The target is arsenate reductase (glutaredoxin) from a Flavobacteriales bacterium, possibly a single domain of it: MPEYTIYHNPGCTKSCNVLEMLRERGIEPRVVDYLSDVPDIHELETLVLKLGIPARDLVRKNEPLYVRRYQDQELSEHEWIRVMHENPQLIERPVVIKGHKAVIGRPMEKILELINRK

The starting binder is a 77-residue helical minibinder: MALSREERIDRILEAILEFYSEVRDSLSDEDRYALLEELMKFQREVTSGRIPVPPANARAVLRAMLRRIIRARAARA

The site runs along a target helix bearing His42, Glu45, Thr46, Val48, Leu49 and Lys50, and into the loop from Gly52 to Pro54. Target His100 and Lys101 lie on one flank, and Ser76, Glu77 and His78 on the other. Binder helix 1 faces the His100 side and helix 2 the Glu77 side. All structures and binding outcomes here come from computation, not from measurement. Substitutions are always in the binder, and each design is built on the running best, initially the starting sequence.

Asp10Met + Arg24Ala leaves the binder's predicted hold on the target looser than that of the running best. Binder Asp10 forms a salt bridge with target Lys101 and a backbone hydrogen bond with His100, whereas Met10 only rests against Lys101. Binder Arg24 hydrogen-bonds to target His42 and pairs with Glu45, but Ala24 hardly reaches His42. Stripping polar contacts from both ends of helix 1 probably explains the loss, though the share of each is unknown.

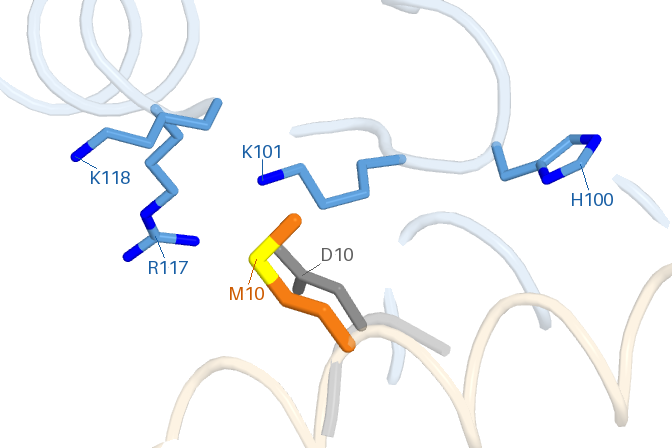
Asp10Met, with the old side chain in gray, the new one in orange, and target His100, Lys101, Arg117 and Lys118 in blue. Only one of the repeated predictions is pictured each time, with dashes for its possible hydrogen bonds; the text counts only contacts that most of the models share.

Due to Tyr20Arg + Leu36Lys, the modelled interaction is severely undermined. Binder Tyr20 and Leu36 both lie against target Glu45 and Leu49, and the tyrosine also hydrogen-bonds to Glu45. The variant cannot be placed reliably on the target, so its new contacts are unknown. A plausible reading is that burying flexible, charged side chains beside a leucine costs more than the nearby glutamate can repay.

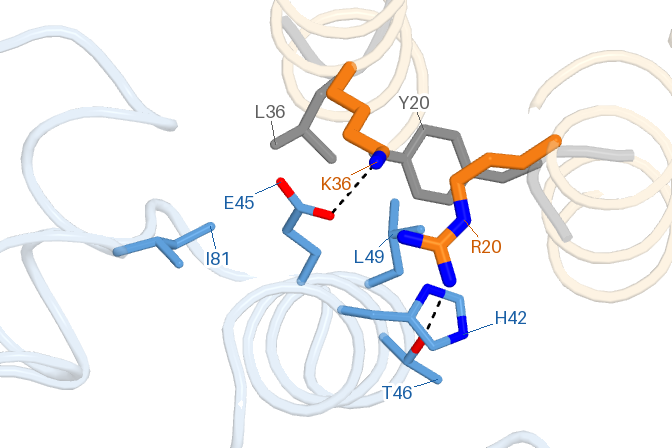
Tyr20Arg + Leu36Lys, shown with target His42, Glu45, Thr46, Leu49 and Ile81.

Predicted binding strength for the Asp10Pro + Glu14Asp variant is lower than for the running best. Binder Pro10 only grazes target Lys101, giving up the salt bridge and the hydrogen bond to His100, while Asp14 touches target His100 just as Glu14 does. Position 10 is thus the likelier cause, especially as proline lacks the amide hydrogen that a helix uses for its own hydrogen bonds.

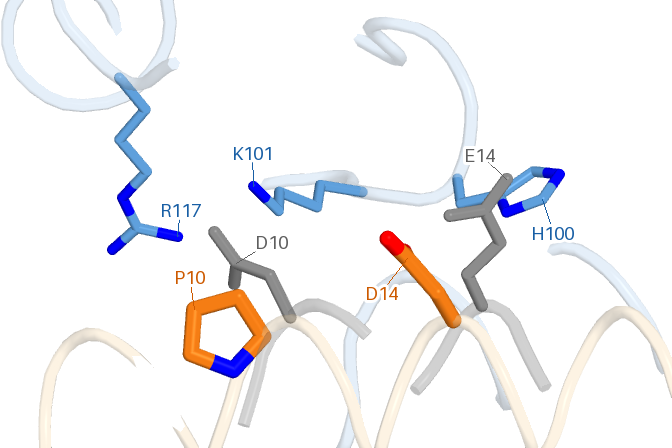
Asp10Pro + Glu14Asp beside target His100, Lys101 and Arg117.

The binder bearing Leu13Gln + Met40Arg is predicted to engage the target more tightly than the running best does. Binder Leu13 scarcely meets target His100, whereas Gln13 hydrogen-bonds to the backbone of target Leu49 and Lys50. Binder Met40 lies against target Val48, Pro54 and Glu77; Arg40 lies along Ile53, Pro54 and Glu77 and bonds to the backbone of Gly52. Helix ends and loops often expose carbonyl groups, which may be why long hydrogen-bond donors suit this spot. Neither substitution can be credited alone, and both are carried forward in the new running best.

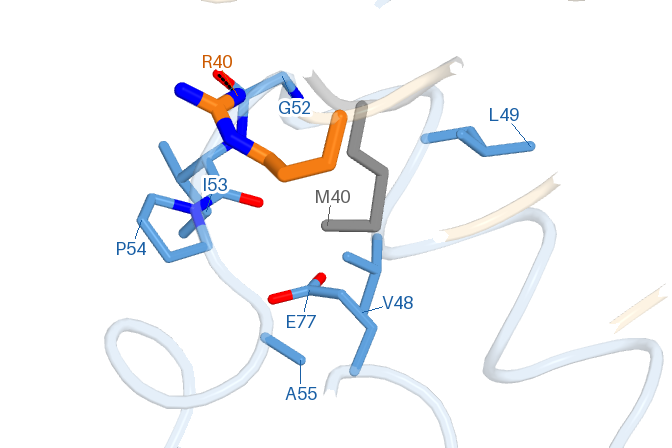
Met40Arg among target Val48, Gly52, Ile53, Pro54 and Glu77.

In terms of predicted binding, Leu17Val + Arg68Gly is neither a gain nor a loss. Binder Val17 reaches the same target residues as Leu17, namely Leu49, Lys50 and His100, and position 68 in helix 3 has no lasting contact in either form. Binder Gln13 loses its backbone hydrogen bonds while Arg24 and Asp25 gain bonds to target His42, perhaps an even trade. The running best is unchanged.

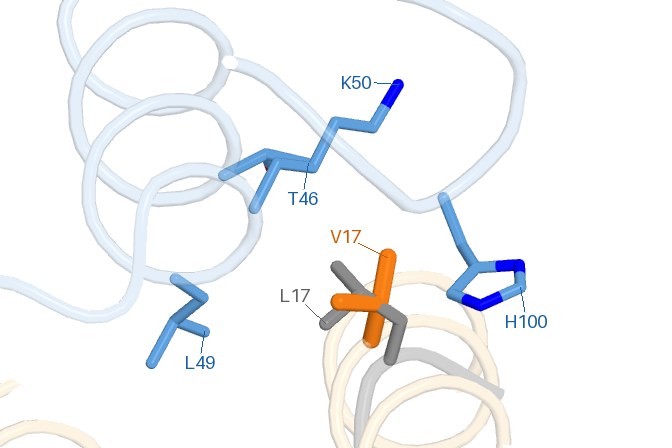
Leu17Val with target Thr46, Leu49, Lys50 and His100.

Leu17His + Leu36His leaves the computed hold on the target far looser. Binder His17 keeps the leucine's contacts with target Lys50 and His100 but loses Leu49. Binder His36 still covers target Glu45 and Leu49, adding Val48 and a hydrogen bond to the Glu45 backbone, while binder Gln13 loses its backbone bonds. Placing polar rings on both sides of target Leu49 at once may be the problem, but the contacts alone do not explain so large a drop.

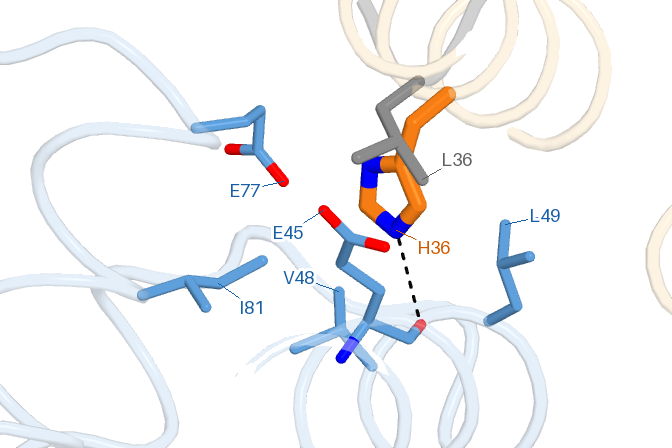
Leu36His near target Glu45, Val48, Leu49, Glu77 and Ile81.

With Gln13Val + Glu37Asp, the predicted hold is looser than that of the running best. Valine has no polar group to replace the bonds from binder Gln13 to the target backbone, and it only brushes target Leu49 and His100. Binder Asp37 retains the hydrogen bond to the backbone of target Glu77 but, being a carbon shorter, no longer nestles against that residue. Reduced reach at either position could contribute.

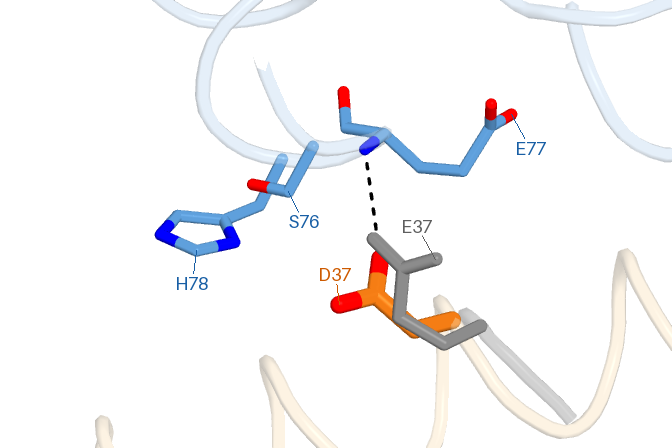
Glu37Asp next to target Ser76, Glu77 and His78.

Due to Arg24Glu + Gln43Lys, the predicted interaction is greatly weakened. Binder Arg24 leans on target His42 and hydrogen-bonds to Thr46; Glu24 bonds to His42 instead, but brings negative charge toward target Glu45. Binder Lys43 loses the bond that Gln43 makes to the backbone of target Leu49 and only skims the surface. Binder Leu36 also parts from Leu49, and Glu37 loses its bond to target Glu77, suggesting that helix 2 sits less well as a whole.

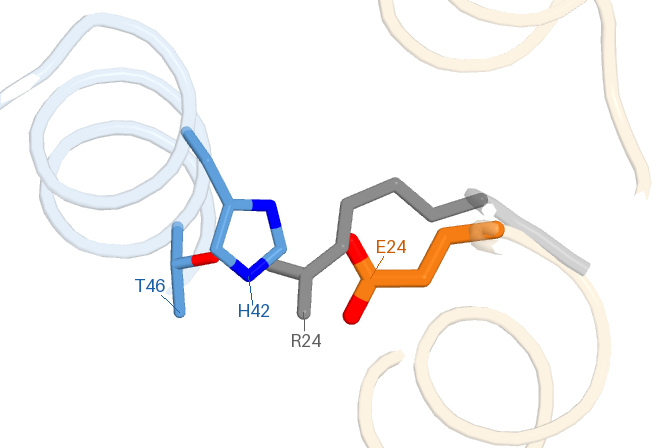
Arg24Glu alongside target His42 and Thr46.

Computed binding strength for the Tyr20Trp + Arg24Ser variant is higher than for the running best. Binder Tyr20 hydrogen-bonds to target Glu45 and touches Leu49, while the larger Trp20 spreads over Glu45, Thr46 and Leu49 and bonds to Thr46. Binder Ser24 gives up the arginine's bond to Thr46 and forms one with target His42. The positions are a helical turn apart, so the small serine may make room for the indole, although their effects are not separated. Both substitutions are kept, and this design becomes the running best.

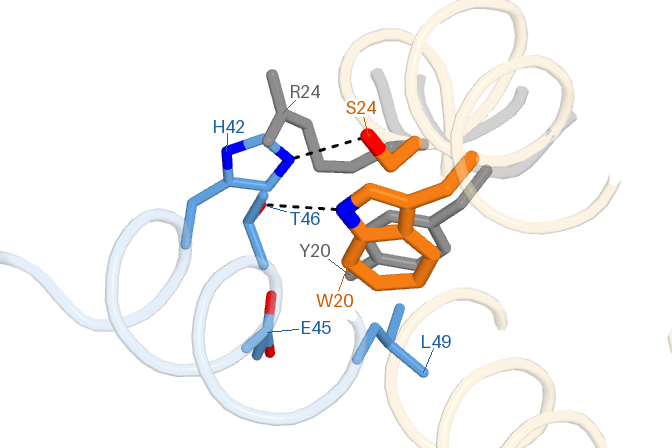
Tyr20Trp + Arg24Ser facing target His42, Glu45, Thr46 and Leu49.

The binder bearing Arg32Tyr + Glu37Asn is expected to engage the target less tightly than the running best does. Binder Tyr32 trades the arginine's salt bridge with target Glu45 for a hydrogen bond to His42, and binder Ser24 loses its own contact with that histidine. Binder Glu37 fits against target Ser76 and Glu77 and bonds to the backbone of Glu77 and His78, whereas Asn37 finds no stable partner. A carboxylate probably suits the exposed backbone amides at the start of that target helix, despite the negative charge of Glu77 nearby.

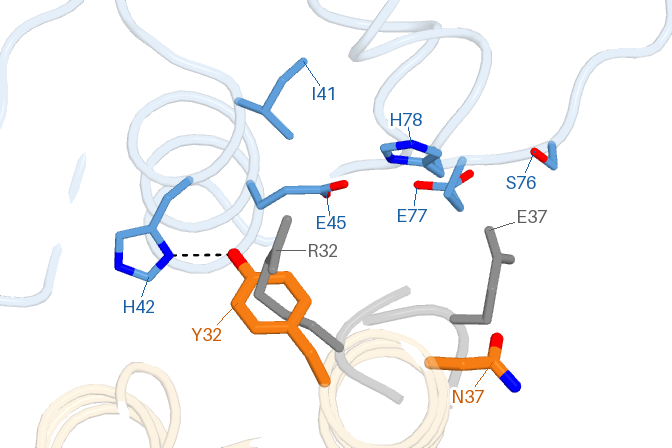
Arg32Tyr + Glu37Asn with target His42, Glu45, Ser76, Glu77 and His78.

Ser21Val + Tyr33Ile gives a binder predicted to be on par with the running best. Binder Ser21 has no persistent contact, and Val21 only just reaches target His100. Binder Ile33 sits against target His78 as the tyrosine does, which suggests that this contact does not need an aromatic ring. Neither substitution is retained.

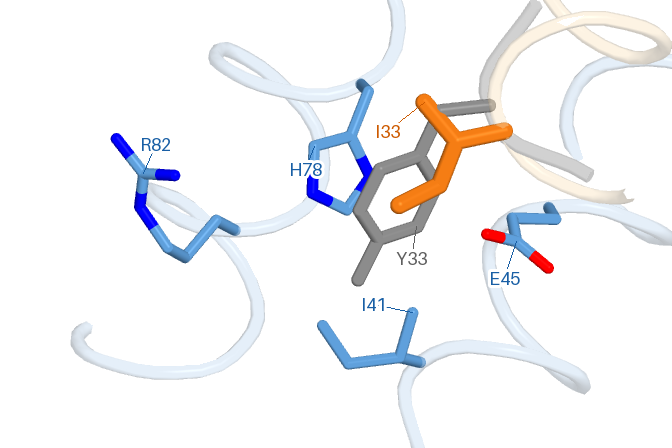
Tyr33Ile near target Ile41, Glu45, His78 and Arg82.

In terms of modelled binding, Tyr33Ile + Ile51Leu is neither a step forward nor a step back. Binder Ile33 again preserves the contact with target His78, and binder loop position 51 stays off the target with either side chain. Small shifts elsewhere, including a new bond from binder Asp25 to target His42 and a lost salt bridge from binder Asp10 to target Arg117, have no evident net effect.

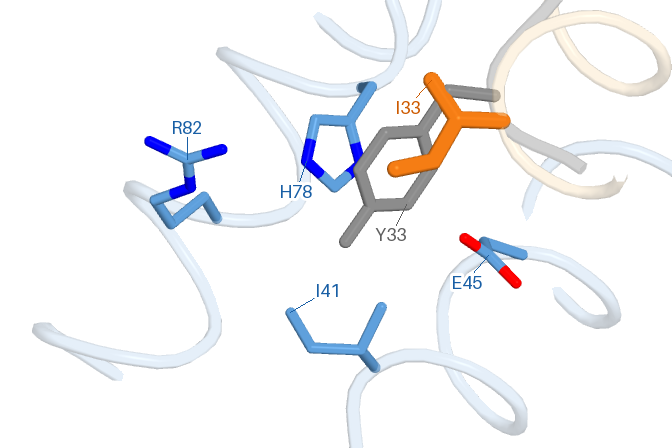
Tyr33Ile, drawn with target His78 together with Ile41, Glu45 and Arg82.

Leu17Val + Lys41Arg leaves the predicted hold about as it was. The shorter binder Val17 keeps target Lys50 and His100 but, unlike Leu17, falls short of Leu49. That loss may be affordable because other binder side chains still surround the target leucine. Neither lysine nor arginine at binder position 41 engages the target consistently.

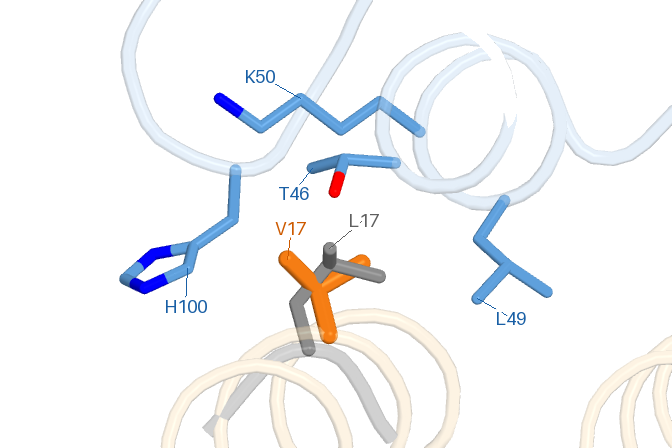
Leu17Val opposite target Thr46, Leu49, Lys50 and His100.

With Glu7Gln + Leu36His, the computed interaction is essentially undisturbed. Binder position 7 has no regular partner before or after. Binder His36 gives up the leucine's contacts with target Glu77 and His78, keeps Glu45 and Leu49, and adds Val48 and a bond to the Glu45 backbone. Histidine is therefore tolerated here, which points to His17, or the combination, as the trouble in Leu17His + Leu36His. That inference is tentative, since the binder has since acquired Trp20 and Ser24.

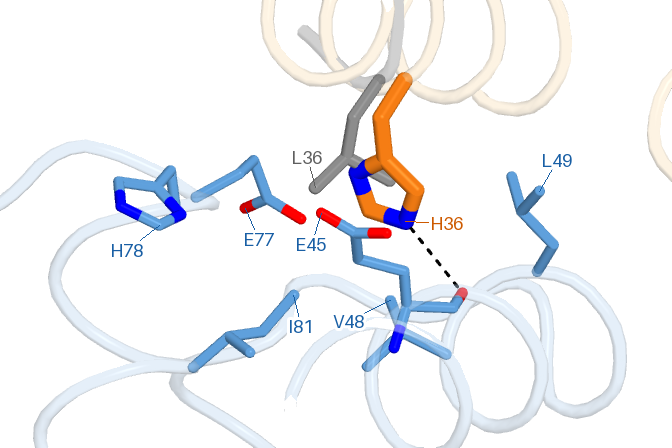
Leu36His amid target Glu45, Val48, Leu49, Glu77, His78 and Ile81.

Predicted binding strength for the Leu17Val + Tyr33Ile variant seems level with the running best. Binder Val17 again lets go of target Leu49 while holding Lys50 and His100, and Ile33 takes over the tyrosine's place against target His78. Smaller nonpolar side chains appear adequate at both positions together, without offering an advantage.

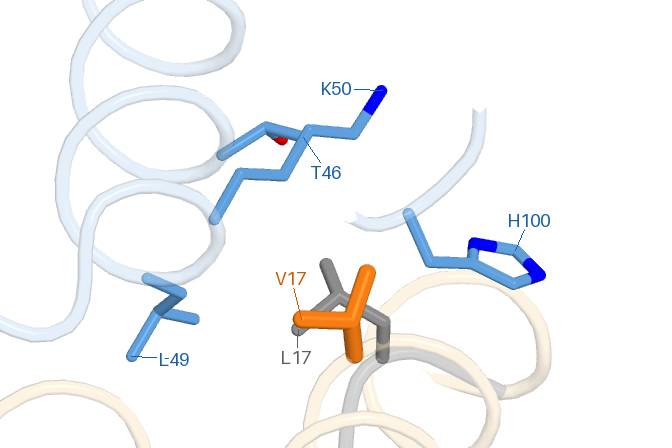
Leu17Val beside target Thr46, Leu49, Lys50 and His100.

The binder bearing Thr47Gln + Arg50Lys is modelled to engage the target about as tightly as the running best does. Binder Thr47 makes no lasting contact, while the longer Gln47 hydrogen-bonds to the backbone of target Gly52. Binder loop position 50 remains unengaged. The added bond brings no clear benefit, possibly because at the exposed rim it merely replaces a bond to water.

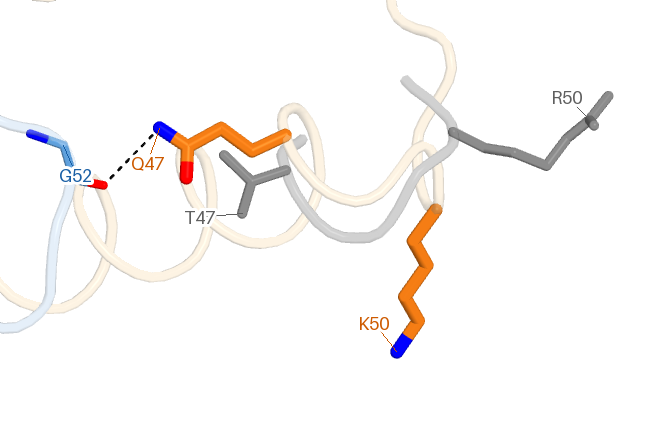
Thr47Gln + Arg50Lys shown with target Gly52.

Tyr33Arg + Leu36His yields predicted binding roughly on par with the running best. Binder Arg33 lies against target His78, as tyrosine and isoleucine do. Binder His36 once more exchanges the leucine's contacts with target Glu77 and His78 for Val48 and a bond to the Glu45 backbone, while still covering Leu49. The exchange appears even, and the pair is not adopted.

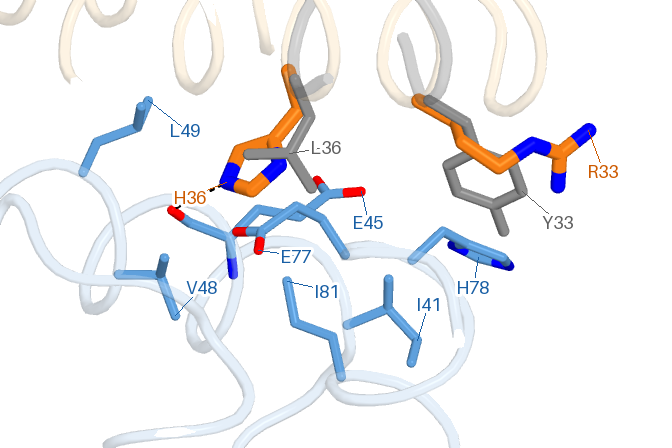
Tyr33Arg + Leu36His with target Glu45, Val48, Leu49, Glu77 and His78.

The best design overall carries Leu13Gln + Tyr20Trp + Arg24Ser + Met40Arg. Its interface is modelled with confidence, and it is predicted to bind more tightly than the starting binder: MALSREERIDRIQEAILEFWSEVSDSLSDEDRYALLEELRKFQREVTSGRIPVPPANARAVLRAMLRRIIRARAARA

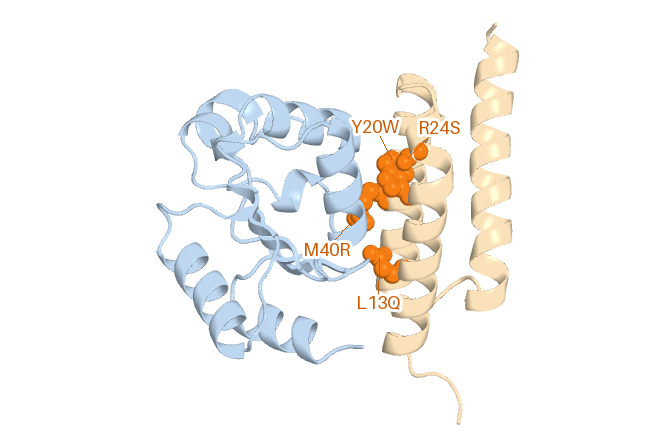
The whole final complex, with the target in pale blue, the binder in pale orange and the side chains that differ from the start as orange spheres.

The predictions favor a binder that encloses target Leu49 in largely nonpolar side chains, here Leu17, Trp20, Leu36 and Leu39. A broad aromatic at binder position 20, paired with a small hydrogen-bonding residue at 24, suits the stretch from target His42 to Thr46. Around this core they favor polar side chains long enough to reach the target backbone: binder Gln13 and Gln43 near target Leu49, Arg40 along the Gly52 to Pro54 loop, and Glu37 at target Glu77 and His78. Complementary charges complete the interface, with binder Asp10 facing target Lys101 and Arg117, and binder Arg32 facing target Glu45.

There is latitude in the binder for valine at 17, isoleucine or arginine at 33, and histidine at 36 while Leu17 is present. The predictions disfavor positive charges at 20 and 36 together, histidines at both 17 and 36, and an acid at 24 combined with lysine at 43, as well as the designs that replace Asp10 or shorten Glu37. Because every design changes two positions, these preferences are firmer for the pairs than for any single residue.